The target was the VCBS repeat-containing protein of Rotaria magnacalcarata, possibly a single domain of it.

Target sequence: MGIFLGYGNGNFTAQTTFATGSSPYSLAVGDFNSDNRLDVVVVNFANANIGIFLSQGNGTFSAQRTFATGSSPYSIAVGDLNNDNRLDVVVANAGSATVSILLGYGNGSFTTQMAFASGLYPTSVVVGDFNNDTQADIADGNSSGASVTVFLQTC

Starting minibinder sequence: LHRYEFEVLTEDPEVAIRRIRAILREVKRENAGRPPPQINAVDIRVSPRVLRFLQSSGLFPPIFHQ

Folding the sequences together gives this model.
Amino acid sequence: MGIFLGYGNGNFTAQTTFATGSSPYSLAVGDFNSDNRLDVVVVNFANANIGIFLSQGNGTFSAQRTFATGSSPYSIAVGDLNNDNRLDVVVANAGSATVSILLGYGNGSFTTQMAFASGLYPTSVVVGDFNNDTQADIADGNSSGASVTVFLQTC
Amino acid sequence: LHRYEFEVLTEDPEVAIRRIRAILREVKRENAGRPPPQINAVDIRVSPRVLRFLQSSGLFPPIFHQ
Repeated sequence: MGIFLGYGNGNFTAQTTFATGSSPYSLAVGDFNSDNRLDVVVVNFANANIGIFLSQGNGTFSAQRTFATGSSPYSIAVGDLNNDNRLDVVVANAGSATVSILLGYGNGSFTTQMAFASGLYPTSVVVGDFNNDTQADIADGNSSGASVTVFLQTC
Repeated sequence: LHRYEFEVLTEDPEVAIRRIRAILREVKRENAGRPPPQINAVDIRVSPRVLRFLQSSGLFPPIFHQ
């Protein structure tokens, strides 16, 4: 996967290439280790995991660390799901018809996934407060079932 | 984990979004006063056209009700 660095004047540096898992379908950007630098998390469809690459501040990234998901992960979203000010990730697993939640430790690593049943072939996922209760919720689109599943966290 | 099932059968994406949001508010209201934390799964069947629209718009787009 190649990444371009922006200089804030409309120009980019040379593409930086680093190894991902096979067949990445989606990525997310955020500060996963609280160092005020944006890091990258990718979905590795063929390997049933996500890969995190921590920014080193000069256009380079650490070696990928991987964390297991369900089968055929297709889409990833980022948010703070448990209000601890650490970024967490949610993955739509098209092959297993599940959504994975992985909670961030704030150091570039994640918990073992929690898997929740969704509909057939989830291919999109978002995090937001869909019922205005100040708690982050999850929505995914299930492409083969023609449905949306919303996981609401209520107070 | 409580699961709810609904159908939103309209082919109009703006109507579908409004109905989905109303469903989510109802689920919140139905669970008010129950001890936290609770997670409720809400499965909403829609038409393929509406699903494609929602996916292209980020699932819950901010504006099409005007």

All structures and binding effects described here were computed, and none was measured.

The first variant combined P36M and R45S. Binder Pro36, in a loop, lay against target Cys155, while Arg45, in the second strand, only grazed target Ala146 and Ser147. The predicted stability of the complex was essentially unchanged, so the starting design remained the reference. Met36 merely brushed target Thr154 and Cys155, and Ser45 was as peripheral as the arginine had been.

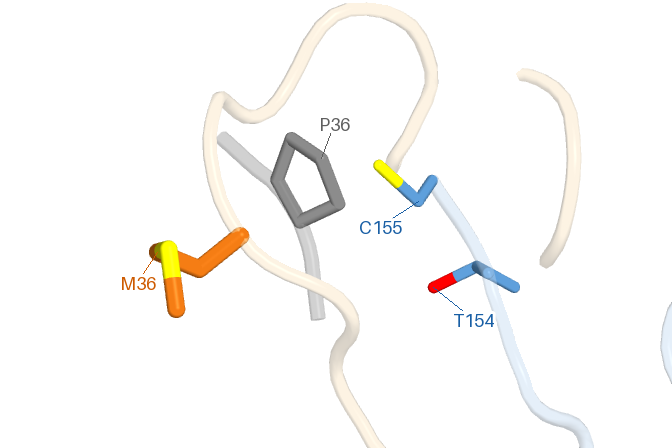
P36M beside target Thr154 and Cys155, with the old side chain gray, the new one orange and target residues blue. In every panel, a dashed line is a polar contact in that particular model; a bond that most other predictions lack is treated as absent in the text.

Next came K28R, I44K and F60L. Lys28, in the binder's first helix, hydrogen-bonded to the backbone of target Asn131 and Asn132. Ile44 paired its backbone with target Val148, and Phe60, in the third helix, rested on target Phe130, Ala139 and Val150. The set was predicted to destabilize the complex severely. No reliable pose emerged, leaving the cause open, although a charge beside hydrophobic Val148 was a plausible liability.

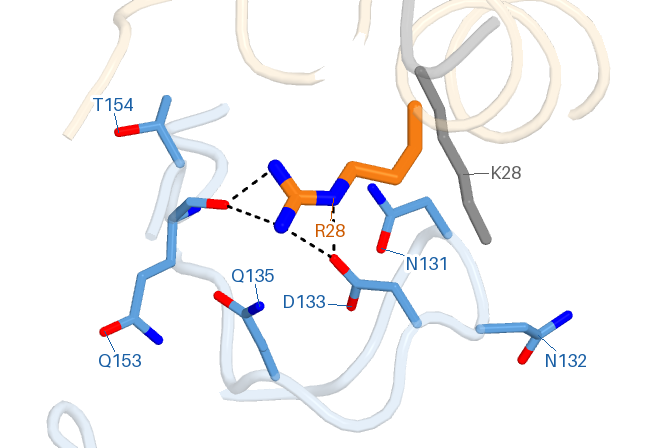
K28R near target Asn131, Asn132 and Asp133.

N40S and I44E both altered the binder's second strand, where Asn40 and Ile44 made backbone hydrogen bonds with target Leu152 and Val148, respectively. A large destabilization was predicted, and the binder could not be placed with confidence. Both variants with a charge at position 44 had now fared badly, suggesting a need for a nonpolar side chain, though neither isolated that replacement.

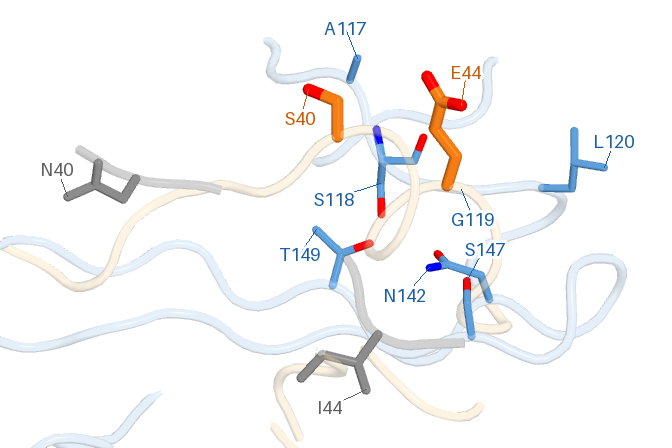
N40S and I44E, laid onto the reference pose, with target Ala117, Ser147 and Thr149.

R34K, P36N and Q38F covered the approach to that strand. Arg34 skimmed target Cys155, Pro36 leaned on it, and Gln38 paired with the backbone of target Thr154. Together they were predicted to destabilize the complex. Phe38 kept the pairing and binder Pro37 reached Cys155, but Lys34 and Asn36 made no lasting contact. Losing a proline may have loosened the loop.

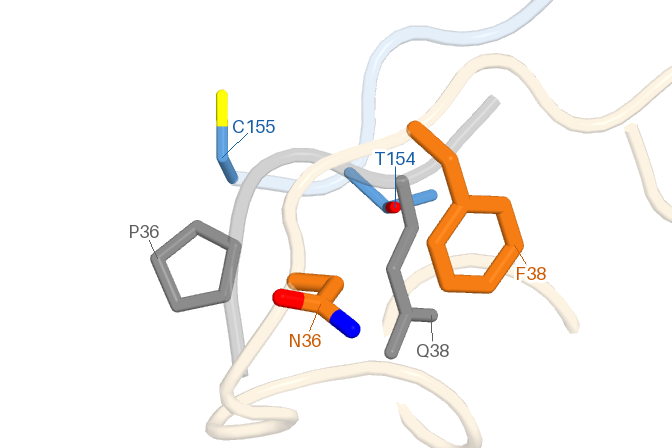
Q38F and P36N beside target Thr154 and Cys155.

V42W and F60A enlarged one hydrophobic residue and shrank another. Val42 paired with target Val150 and touched Leu152, while Phe60 covered the patch around target Phe130. This variant was predicted to be strongly destabilizing and gave no dependable pose. Tryptophan could have crowded the paired strands, or alanine could have left a cavity.

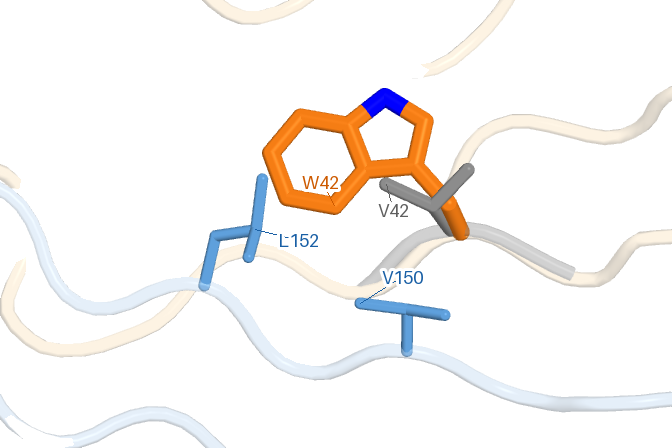
V42W with target Val150 and Leu152.

K28R was then combined with P37R and Q55E. Lys28 met the target's Asn131 loop, Pro37 had no persistent contact, and Gln55, in the second helix, hydrogen-bonded to target Thr123, Ser124 and Ser143. These replacements were predicted to stabilize the complex, and the variant became the reference. Arg28 preserved the bonds to Asn131 and Asn132, and Glu55 kept the one to Ser124. Arg37 paired with the backbone of target Thr154, which also gained bonds from binder Pro35 and Gln38. Unlike proline, arginine has a backbone NH to donate, which may have helped extend the pairing.

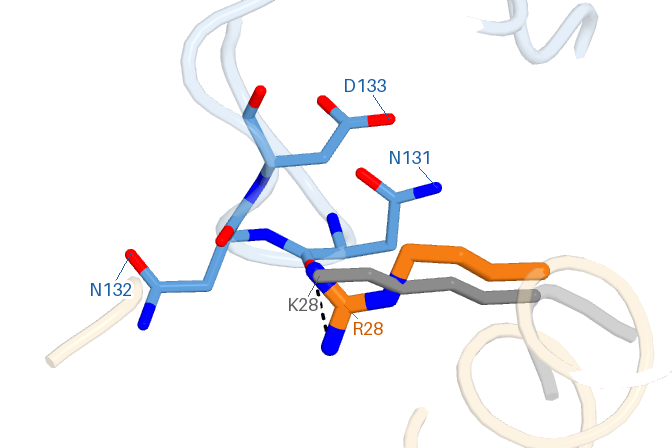
K28R with target Asn131, Asn132 and Asp133.

In the first helix, L24V and V27M replaced residues that sat on target Val150 and Leu152, respectively. The prediction was a sharp loss of stability. Val24 no longer held a contact, and Met27 scarcely reached Leu152. The helix apparently needed a close hydrophobic fit here, and valine is also a poorer helix former than leucine.

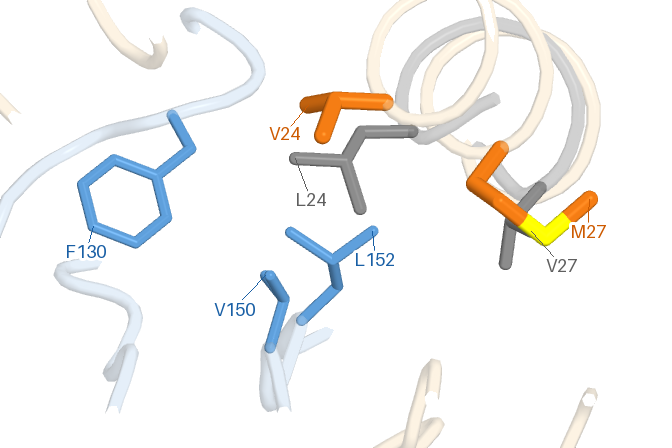
L24V and V27M with target Phe130, Val150 and Leu152.

L51M and E55P fell in the second helix, where Leu51 touched target Ala146 and Glu55 bonded to target Ser124. The pair was predicted to destabilize the complex. Met51 spread across target Gly141, Asn142, Ala146 and Ser147, but Pro55 lost Ser124. The missing hydrogen bond, or proline's distortion of the helix, probably outweighed the broader packing.

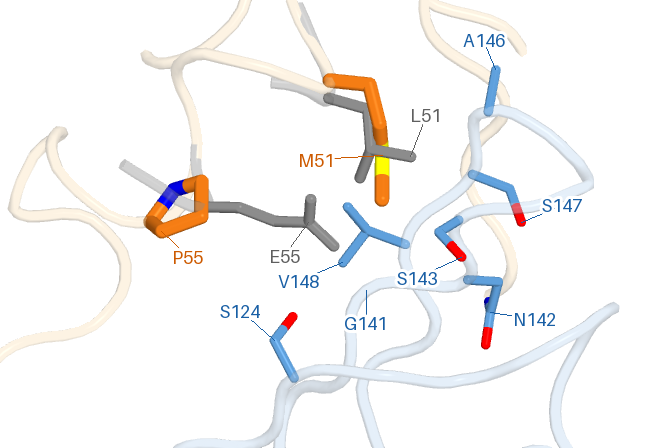
L51M and E55P with target Ser124, Asn142 and Ala146.

F60L and F64L removed aromatic rings from the third helix. Phe60 now lay on target Phe130 and Val148, whereas Phe64 had no regular partner. This variant was predicted to stabilize the complex and took over as the reference. Leu60 retained Phe130, and Leu64 remained unengaged. The gains lay elsewhere: binder Leu24 reached Phe130, Val42 regained target Leu152, and Arg37 bonded to the backbone of target Asn82. Smaller side chains may have let the binder settle differently. With K28R and F60L both accommodated, I44K became the likeliest culprit in the second variant.

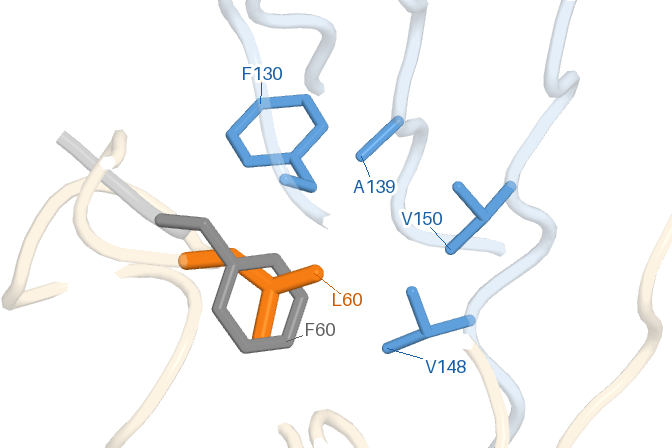
F60L among target Phe130, Ala139, Val148 and Val150.

The following variant carried R21L and I44T. Arg21, in the first helix, made glancing contact with target Phe130, and Ile44 paired with target Val148. It was predicted to destabilize the complex markedly. Thr44 kept the backbone pairing, but Leu21 had no contact, and binder residues 35 to 37 lost interactions with target Thr154, Cys155 and Asn82. Polarity at position 44 was again suspect, though R21L may have contributed.

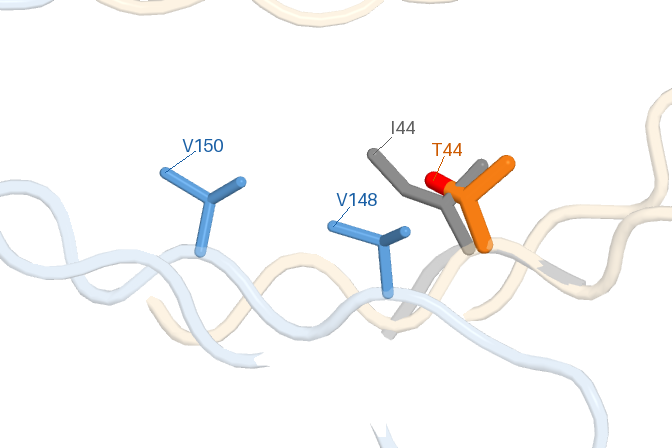
I44T beside target Val148 and Val150.

R37A and L59D replaced two well-connected residues. Arg37 bonded to target Asn82, Gln153 and Thr154, and Leu59, in the third helix, covered target Ser124 to Val126, Asp140 and Gly141. A large drop in stability was predicted. Ala37 only brushed Thr154, and Asp59 disengaged. Alanine lacked arginine's reach, while a carboxylate was probably unwelcome near valines and an aspartate.

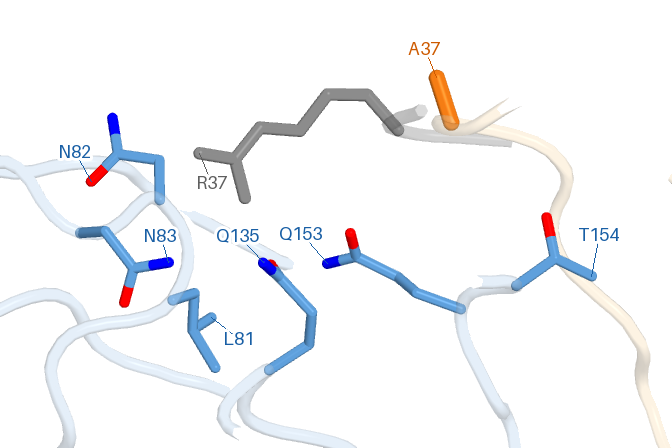
R37A with target Asn82, Gln153 and Thr154.

A41F, D43K and L54Y were introduced together. On the binder's second strand, Ala41 abutted target Phe151 and Asp43 hydrogen-bonded to target Thr149; in the second helix, Leu54 grazed target Val148. The combination was predicted to destabilize the complex greatly, and no trustworthy pose was obtained. Crowding against Phe151, the charge reversal or the bulkier tyrosine could each have been responsible.

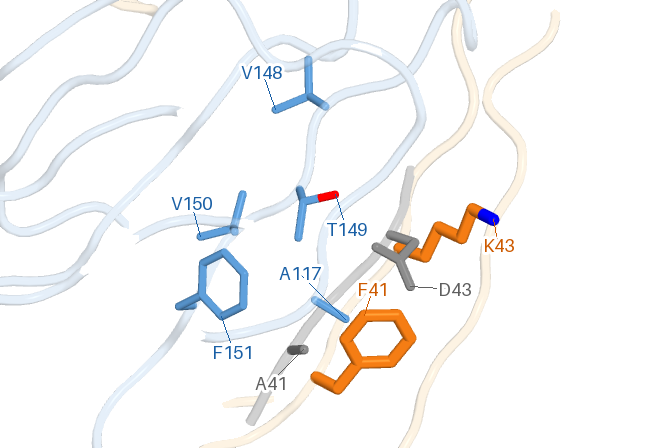
A41F and D43K, laid onto the reference pose, with target Thr149 and Phe151.

Another variant joined R37K and D43N to L54Y, altering the arginine that bridged target Asn82, Gln153 and Thr154, the aspartate bonded to Thr149, and the leucine near Val148. It too was predicted to be heavily destabilizing. Asn43 bonded to target Ser147 and Thr149, and Tyr54 stayed marginal. Lys37 retained only the backbone pairing with Thr154, and the preceding binder loop lost contacts. Charge alone seemed not to substitute for arginine's guanidinium group, although L54Y, shared with the previous variant, was also suspect.

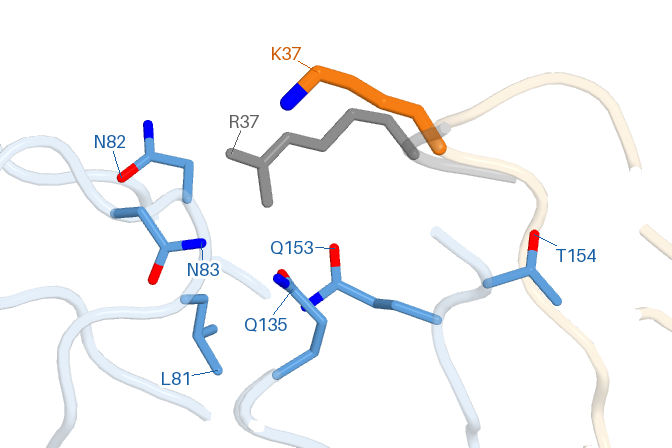
R37K with target Asn82, Gln153 and Thr154.

I44V, L60M and P62R came next. Ile44 paired with target Val148, Leu60 touched target Phe130, and Pro62, in the third helix, skirted target Gly128 to Phe130. The replacements were predicted to stabilize the complex, making this the new reference. Val44 kept the pairing, Met60 lay on target Val126, Asp140 and Val148, and Arg62 had no stable contact. Binder Arg21 and Arg25 now packed against Phe130, while Arg28 traded its backbone bonds for a salt bridge with target Asp133. Flexible methionine may have helped the helices reseat, and valine kept position 44 nonpolar, but their contributions were not separated.

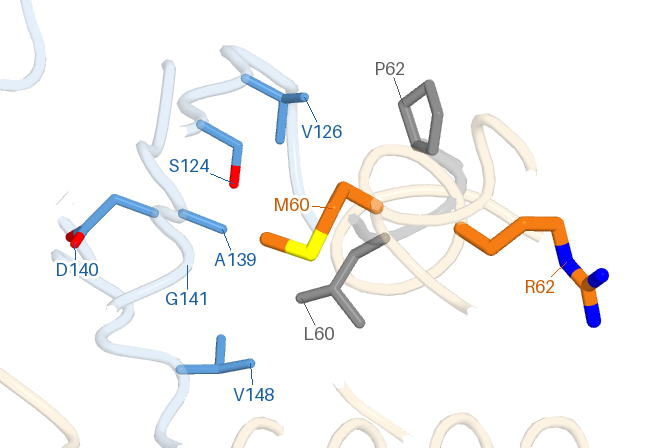
L60M and P62R, with the old binder laid onto the new pose, near target Val126, Asp140 and Val148.

L1F, P35V and N40F affected the N-terminal leucine on target Phe116, the loop proline whose backbone bonded to target Thr154, and the strand asparagine paired with target Leu152. The variant was predicted to destabilize the complex substantially. The backbone bonds survived, Phe1 added target Phe151, and Phe40 added Thr154. However, binder Arg21, Arg28 and Arg37 lost their respective links to target Phe130, Asp133 and Asn82, so the extra bulk may have shifted the binder.

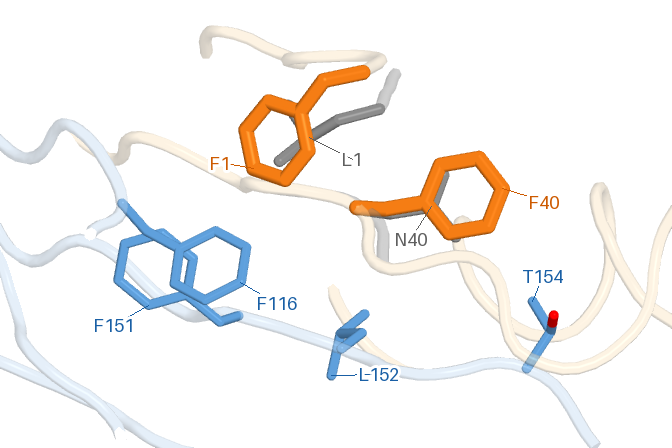
N40F and L1F with target Phe116, Phe151, Leu152 and Thr154.

R3H and P35A replaced Arg3, which reached from the binder's first strand to hydrogen-bond with the backbone of target Ala117, and Pro35, beside target Thr154. A pronounced destabilization was predicted. His3 made no sustained contact, probably being too short. Ala35 kept its backbone bond, but binder Pro36 lost target Cys155 and Arg37 lost its bond to Asn82, hinting that proline had held the loop in shape.

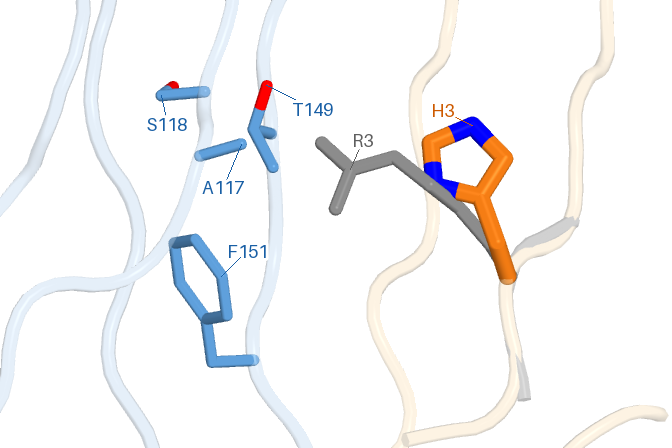
R3H with target Ala117, Ser118, Thr149 and Phe151.

R37P, I39L and P61E were then tried. Arg37 bonded to target Asn82 and Thr154, Ile39 nestled against target Phe116 and Phe151, and Pro61 touched target Val126. The set was predicted to destabilize the complex. Leu39 and Glu61 kept those partners, but Pro37 gave up its hydrogen bonds and the binder's first helix left target Phe130. This fitted the idea that position 37 benefited from both a backbone NH and arginine's side chain.

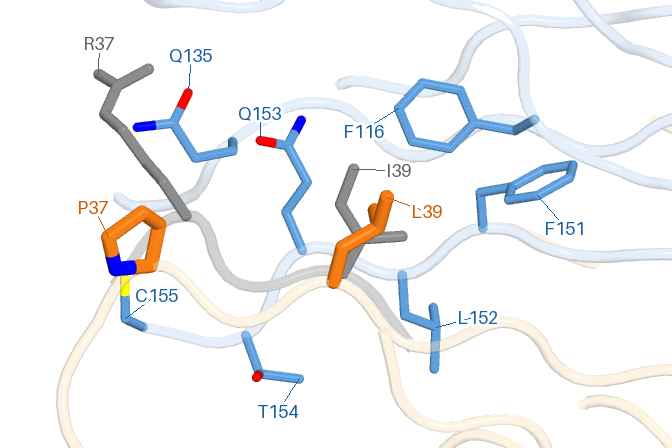
R37P and I39L with target Phe116, Phe151 and Thr154.

P36I, S56Y and L64K changed Pro36, on target Cys155, Ser56, which had no consistent contact, and Leu64, which by now sat on target Val126 to Gly128 and Asp137 to Ala139. They were predicted to destabilize the complex severely. Ile36 only skimmed target Thr154, Tyr56 found no partner, and Lys64 left the patch, just grazing target Phe130, which the first helix again released. The cost of burying a charge on that largely nonpolar surface was a likely cause.

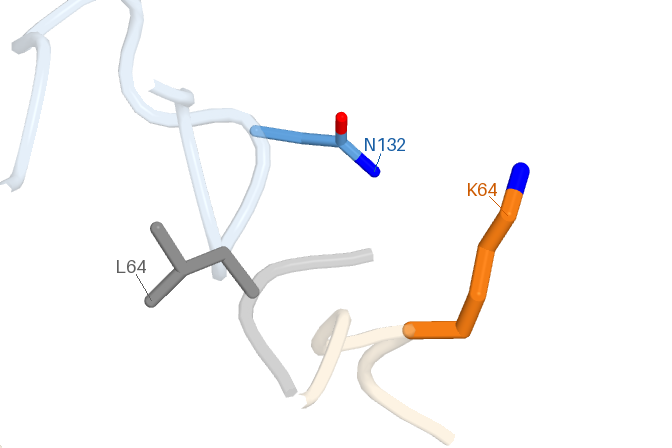
L64K, with the old binder laid onto the new pose, near target Asn132.

The best design overall therefore carried K28R, P37R, I44V, Q55E, F60M, P62R and F64L. It was predicted to form a far more stable complex than the starting design, with a confidently modelled interface.

Final sequence: LHRYEFEVLTEDPEVAIRRIRAILREVRRENAGRPPRQINAVDVRVSPRVLRFLESSGLMPRILHQ

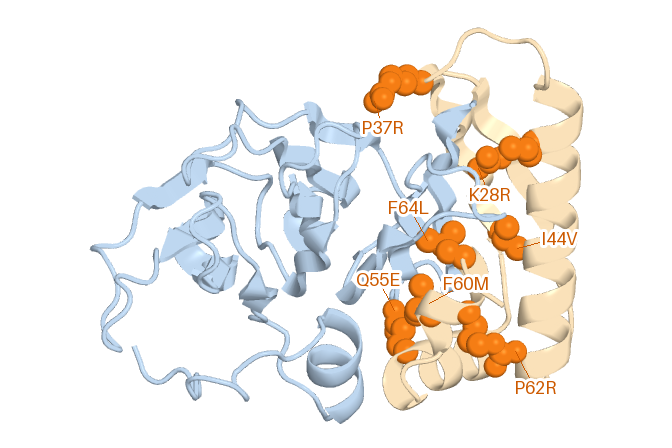
The whole final complex, with the target pale blue, the binder pale orange and side chains that differ from the start as orange spheres.

Although replacements were always tested in groups, the predictions favored a consistent arrangement. Binder residues 37 to 46 paired along the target's backbone from Thr154 to Ala146, with compact nonpolar side chains at 39, 41, 42 and 44. Leu24 and Val27 covered target Phe130, Val150 and Leu152, and aliphatic Met60 and Leu64 filled the surface around target Val126. At the edges, the predictions favored arginines at 3, 28 and 37, reaching target Ala117, Asp133 and Asp137, and Asn82, respectively, along with prolines at 35 and 36 and a hydrogen-bonding residue at 55 for target Ser124. They argued against polar side chains at 44, charges at 59 or 64, aromatic bulk in the middle of the pairing strand, and proline at 37 or 55.